# Designing a nanobody against a Streptococcus equi DUF1700 domain-containing protein

Target sequence: MTKQDFLDKLKQQINHLPQKDYQEIIDHFTEYFDEAGPDHEQAILKELGNPEDIAKELLKALDLPEKNRRR

Starting nanobody, numbered sequentially like the target: QVQLVESGGGLVQAGGSLRLACIASGRTSSILIMAWFRQAPGKEREFVAAILWSTGSAYYGESVKGRFTISRDNAKNTVYLQMNRLKPEDTAVYFCAALVRSPGGGGYGGWYTFWGQGTQVTVSS

In silico complex, binder last:
Amino acid sequence: MTKQDFLDKLKQQINHLPQKDYQEIIDHFTEYFDEAGPDHEQAILKELGNPEDIAKELLKALDLPEKNRRR
Amino acid sequence: QVQLVESGGGLVQAGGSLRLACIASGRTSSILIMAWFRQAPGKEREFVAAILWSTGSAYYGESVKGRFTISRDNAKNTVYLQMNRLKPEDTAVYFCAALVRSPGGGGYGGWYTFWGQGTQVTVSS
Repeated sequence: MTKQDFLDKLKQQINHLPQKDYQEIIDHFTEYFDEAGPDHEQAILKELGNPEDIAKELLKALDLPEKNRRR
Repeated sequence: QVQLVESGGGLVQAGGSLRLACIASGRTSSILIMAWFRQAPGKEREFVAAILWSTGSAYYGESVKGRFTISRDNAKNTVYLQMNRLKPEDTAVYFCAALVRSPGGGGYGGWYTFWGQGTQVTVSS
């Protein structure tokens, strides 16, 4: 799994959020990877785990249903 | 590494108001979402409200929508819950929570939820 694969999957899971919040969450994770740099990408991906699980935690924290799942 | 301390709980008459505060300290720059949950004796923990840290967007549980307002003071790293038109059913311990990036062994971390100790809210009839 790559940084882009992670972000793409995360986007698919949260794209039902208001656009401003959706973009801020994606920017937050993008900045996380960018601050660490490409040499640390795999370490971050391993610590973050499955992007679908992260999305579940975000949606739980906001009390929102899981929607907009991709096939 | 994020510490959350709630305050503002107490005893209030039905129809009354209370304002809860939760102060975050430690590595607060990694906070994405701050939230309030509550738990009454013998019941499961219930979502109350959440705020997206950077945008200020607020989200509410159905049972409190229109009565409670979550807000944030960026300068004080504090989230507030203004509770109006309180009912006996609102009686619970209210917990502050933060969804944050947790540092891992290499200085990079996963996502983790931190909880405060809780503050008791009692609404008498």

All structures and binding effects here come from computational prediction, and none has been measured.

## CDR3 beside target E47 and L48

Round 1 tests G110→K against the starting design, and its binding is predicted to be worse. Binder G110 only grazes target E47 and L48, while the lysine lies against E47 without forming a salt bridge. The contacts do not explain the loss, though the loop may need glycine's flexibility. The starting design remains the running best.

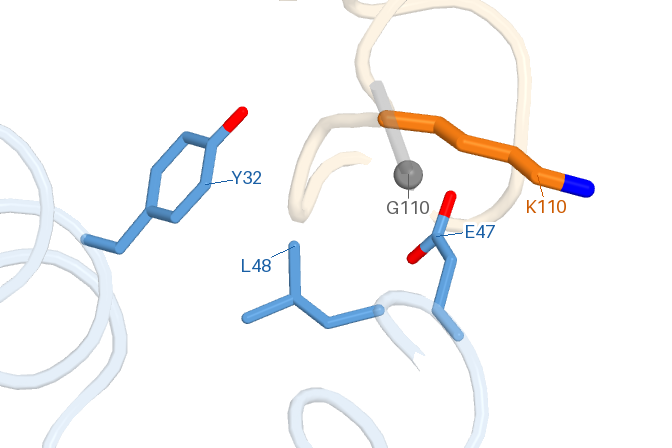
G110→K near target Y32, E47 and L48, with the old side chain gray, the new one orange and target residues blue. Only one of the repeated predictions is pictured each time, with dashes for its possible hydrogen bonds; the text goes by what most predictions agree on, which may be fewer bonds.

## CDR1 and CDR2 facing target D21 and L62

Round 2 combines Y59→D and G110→D, which are predicted to underperform the running best by a wide margin. Binder Y59, in CDR2, hydrogen-bonds to target D21 and rests on L62 and L64. The variant cannot be placed reliably on the target. Both new acids would sit near target acids, D21 and E47, so repulsion is plausible, but neither replacement can be blamed alone. Both are dropped.

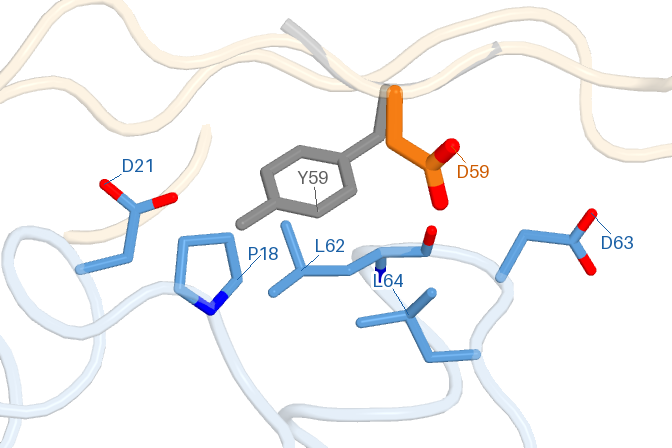
Y59→D, laid onto the earlier design's pose, with target P18, D21, L62, D63 and L64.

Round 3, I33→Y, gives a large loss in predicted affinity. Binder I33, in CDR1, sits against the nonpolar target residues L58, A61 and L62. With tyrosine the model finds no dependable binding mode, which suggests that this patch suits isoleucine's compact shape. I33 stays.

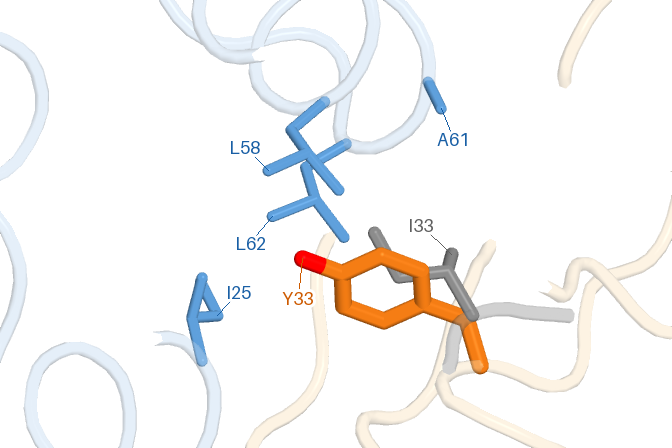
I33→Y with target I25, L58, A61 and L62.

Round 4 compares Y59→L with the running best, and its modelled binding is far worse. No reliable complex emerges. Leucine is hydrophobic enough for target L62 and L64 but cannot hydrogen-bond to D21. Since aspartate also lacks the ring and hydroxyl, the site probably needs tyrosine's combination of the two. Y59 stays.

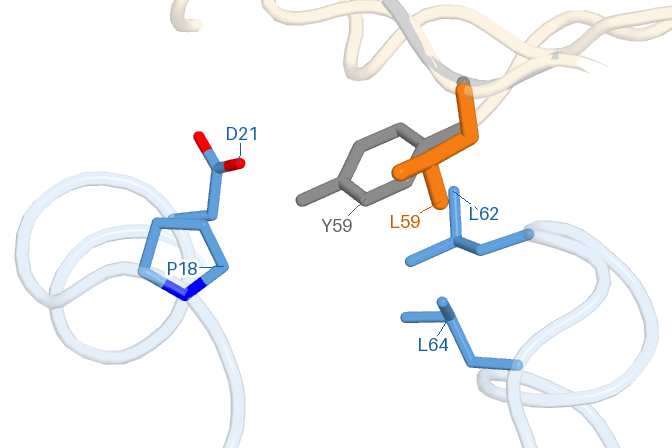
Y59→L, laid onto the earlier design's pose, with target P18, D21, L62 and L64.

Round 5 pairs S30→E with I33→L in CDR1, and the pair is expected to fall far short of the running best. Binder S30 only brushes target H28, and the variant's placement is too uncertain to give new contacts. Leucine branches differently from isoleucine and may fit target L58, A61 and L62 poorly, but the added charge could equally be responsible. Neither is kept.

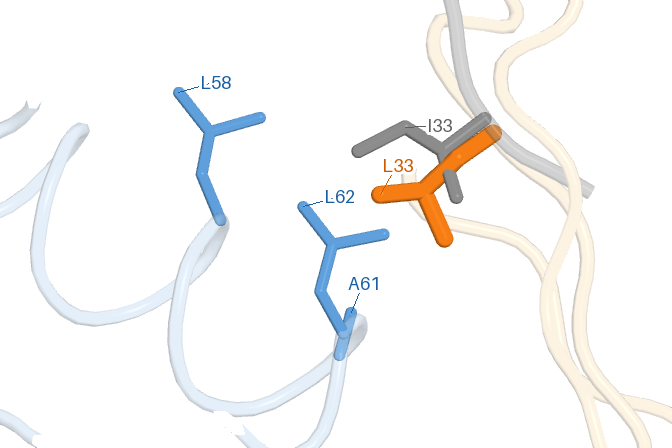
I33→L with target L58, A61 and L62.

Round 6, L52→Y with G109→Y, brings a steep drop in computed affinity. Binder L52, in CDR2, nestles against target D21, E24 and I25, while G109, in CDR3, has only marginal contact with E47 and L48. Again the model settles on no trustworthy arrangement. Either ring could crowd its site, and both are discarded.

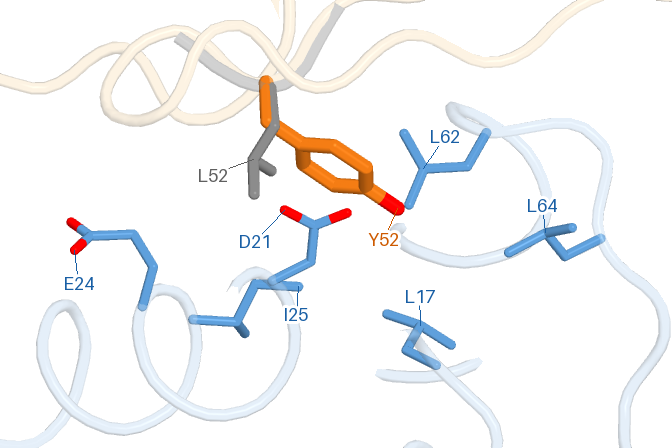
L52→Y, laid onto the earlier design's pose, with target L17, D21, E24, I25, L62 and L64.

## CDR3 around target F29

Round 7 weighs R101→F against the running best, and its binding is predicted to be better. The arginine leans only on target Y32. The phenylalanine keeps that contact and adds F29 and L48, while binder L99 gains target A61. This aromatic and aliphatic patch appears to prefer a nonpolar side chain to a charged one. The variant becomes the running best.

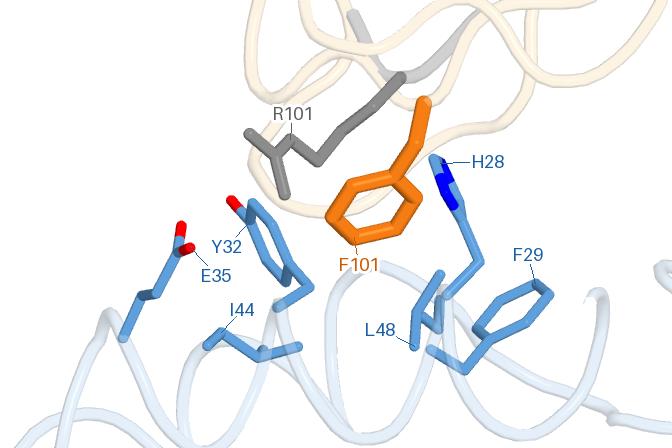
R101→F with target H28, F29, Y32, E35, I44 and L48.

Round 8 makes the replacement W111→G, which is predicted to outperform the running best. The tryptophan rests on target F29 and I54, whereas the glycine merely skims E57. Other CDR3 residues gain contacts: binder P103 meets target Y32, Y108 meets target I54, and Y112 hydrogen-bonds to the backbone of target A61. Binder L32, I33 and A50 lose their contacts with target I25, A61 and L62, respectively. Removing the bulky ring probably lets CDR3 settle into a better position. G111 is carried forward.

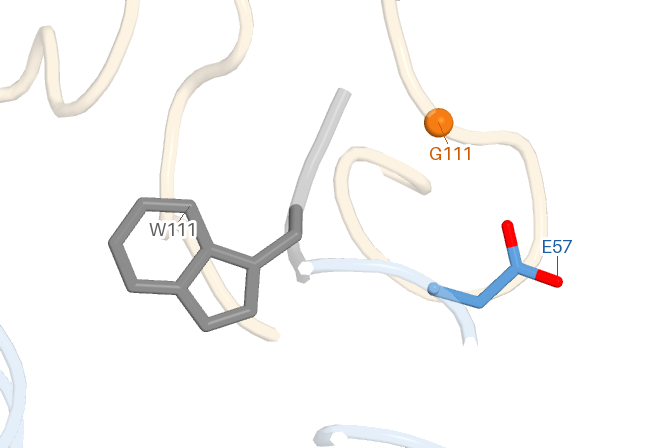
W111→G near target E57, with the old binder laid onto the new pose.

## CDR2 along target D21 and E24, and CDR3 near A61

Round 9, L52→Y alone, gives a large loss in modelled affinity. The leucine now touches target D21, E24, I25 and L62, but the tyrosine keeps only I25. Binder S54 and T55 stop resting on target E24 and K20, although Y59 gains contact with D21. The ring seems to disturb how CDR2 lies along this helix, which may also have contributed in round 6. L52 stays.

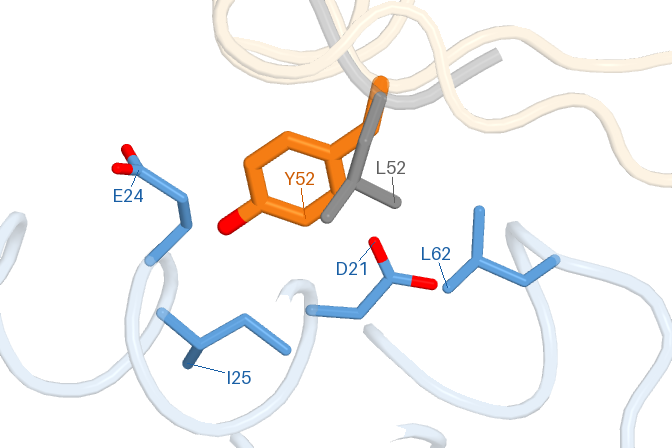
L52→Y with target D21, E24, I25 and L62.

Round 10 sets S57→Q against the running best, and its computed binding is worse. Binder S57 hydrogen-bonds to target D21, while the glutamine only lies against it. Binder F101 also trades target L48 for L58. The short serine probably holds its donor at a distance that the longer amide overshoots, so it is retained.

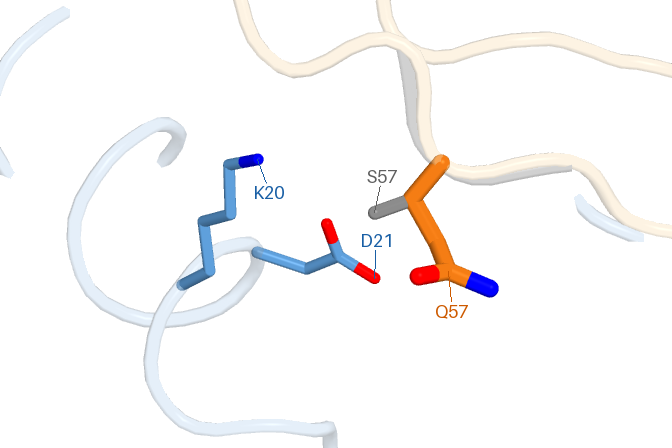
S57→Q with target K20 and D21.

Round 11 introduces L99→M in CDR3, which is expected to roughly match the running best. The leucine is at this point only in faint contact with target L58 and A61, and the methionine settles against E57 and L58. The closer contact brings no evident benefit, so L99 stays.

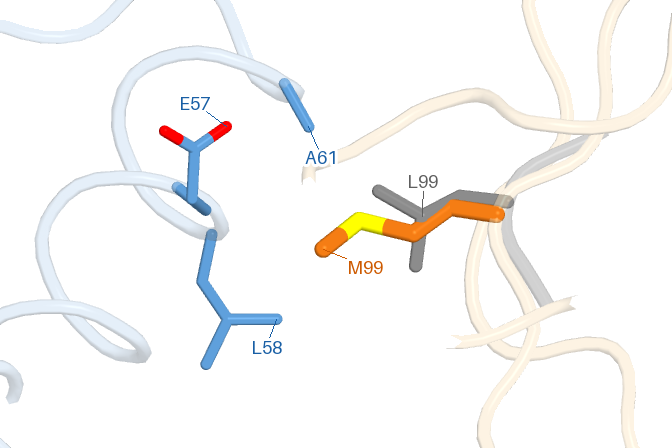
L99→M with target E57, L58 and A61.

Round 12, S54→R with T55→S, gives a gain in predicted affinity. Binder S54 hydrogen-bonds to target E24. The arginine still lies against E24, bonds to it through the backbone, and reaches target E31 for a salt bridge. Binder S55 keeps the threonine's contact with target K20 and its bond to D21, and now hydrogen-bonds to E24, including through the backbone. Binder W53 adds a backbone bond to E24, and L32 regains target I25. A positive charge and small donors plausibly suit this acidic helix face, though their shares cannot be separated. Both join the running best.

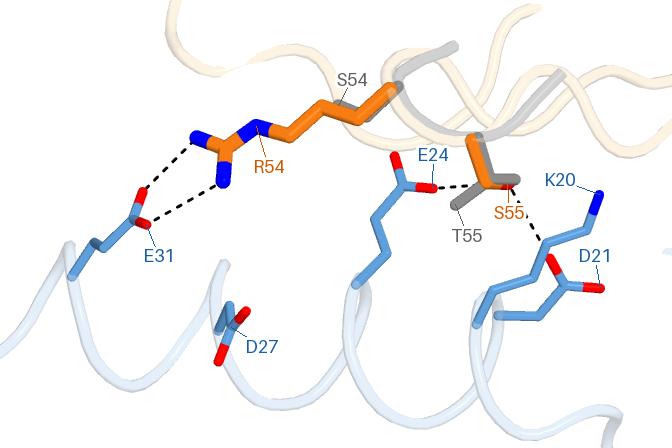
S54→R and T55→S with target K20, D21, E24, D27 and E31.

Round 13 tries L52→F with Y112→E, and binding is predicted to be worse than for the running best. The phenylalanine adds target I25 and L62 to the leucine's D21 and E24, but binder W53 and S55 lose hydrogen bonds to target E24 and D21, respectively. The glutamate gives up Y112's contact and backbone bond with target A61 and only skirts E57, another acid. Binder F101 loses target L48, while F47, Y59 and F101 make new contacts. The lost hydrogen bonds may outweigh these additions, but either replacement could be the cause. Neither is kept.

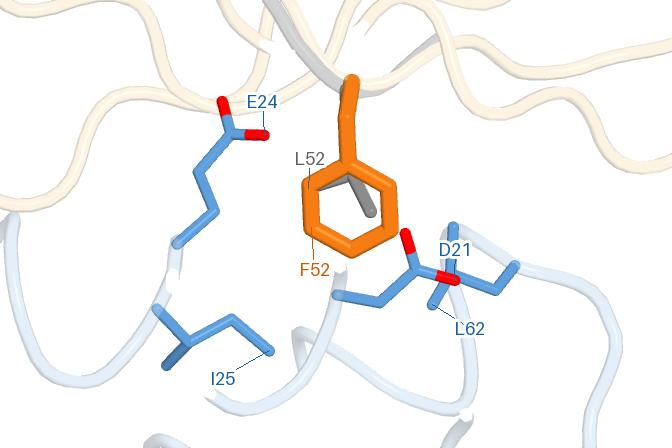
L52→F with target D21, E24, I25 and L62.

## CDR3 and CDR1 across target H28, F29 and A61

Round 14 combines F101→V and G105→L, which are computed to outperform the running best. The phenylalanine touches target F29 and L48, while the valine meets H28, F29 and Y32. Binder G105 has no persistent contact, but the leucine reaches target F29 and I54. Binder G106 gains a backbone-to-backbone hydrogen bond with target L48, and L99 gains L58. Two aliphatic side chains may cover this patch better than one ring, though neither is tested alone. Both are carried forward.

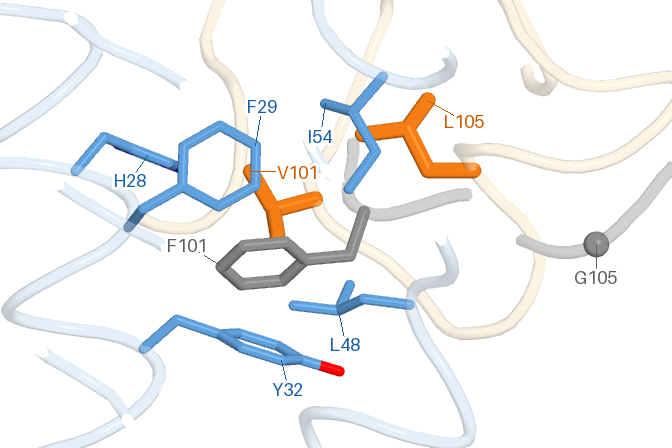
F101→V and G105→L with target H28, F29, Y32, L48 and I54.

Round 15, Y112→T, gives a large loss in expected affinity. The tyrosine rests on target A61 and hydrogen-bonds to its backbone, whereas the threonine makes no lasting contact. Binder S30 and S55 lose bonds to target H28 and D21, and V101 leaves target Y32, despite new contacts from binder L32, I33 and Y59. As glutamate also loses A61, tyrosine's long ring and hydroxyl seem to anchor this end of CDR3. Y112 stays.

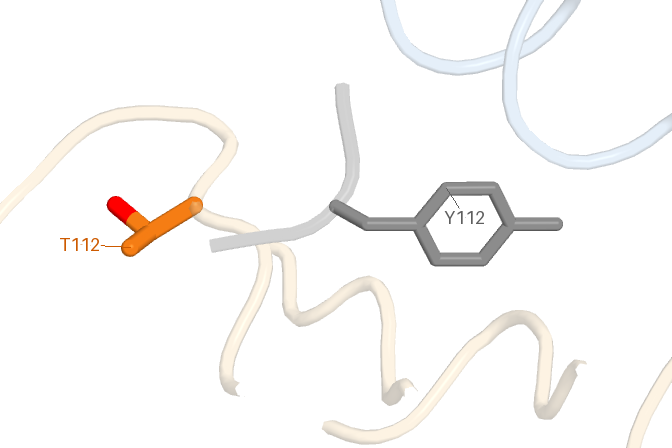
Y112→T, with the old binder laid onto the new pose and no target residue close enough to draw.

Round 16 compares L32→I with the running best, and its predicted binding is about equivalent. This CDR1 side chain shifts from target I25 and H28 to H28 and F29. The backbone bond to H28 passes from binder S30 to I31, and binder R54 now touches H28. These exchanges appear to cancel, and L32 is retained.

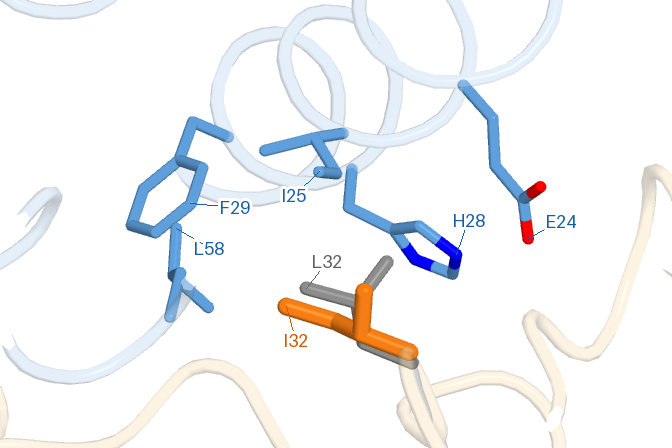
L32→I with target E24, I25, H28, F29 and L58.

## The resulting complex

The best design overall comes from round 14 and carries S54→R, T55→S, R101→V, G105→L and W111→G. It is predicted to bind far better than the starting design, with a confidently modelled interface.

Final sequence: QVQLVESGGGLVQAGGSLRLACIASGRTSSILIMAWFRQAPGKEREFVAAILWRSGSAYYGESVKGRFTISRDNAKNTVYLQMNRLKPEDTAVYFCAALVVSPGLGGYGGGYTFWGQGTQVTVSS

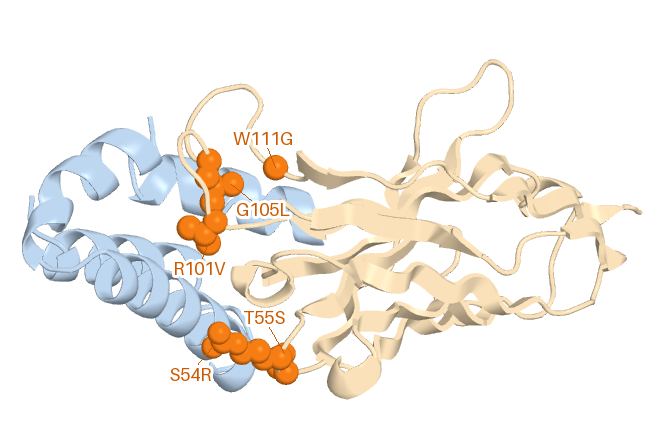
The whole final complex, with the target pale blue, the binder pale orange and side chains that differ from the start as orange spheres.

## What this target wants from a binder

Along the acidic face formed by target D21, E24 and E31, the predictions favor hydrogen-bond donors and a positive charge in CDR2: binder S55, S57 and Y59, with R54 reaching E31. They favor aliphatic side chains at binder L32, I33 and L52, beside target I25, L62 and E24, respectively.

Around target F29, Y32 and I54, they favor nonpolar CDR3 residues, best represented by V101 and L105 together. Binder G104 and G106 form backbone bonds with target E47 and L48, and glycine is preferred at 110 and 111. Binder Y59 and Y112 each supply both a ring and a hydrogen bond, and the predictions favor keeping both.

They argue against tyrosine at binder 33 or 52, glutamine at 57, lysine at 110 and tryptophan at 111. Acidic replacements appear only in pairs, all predicted to bind less well, so they warrant caution. Similar hydrophobic side chains at binder 32 and 99 make little predicted difference, and a new contact alone is no assurance of a better design.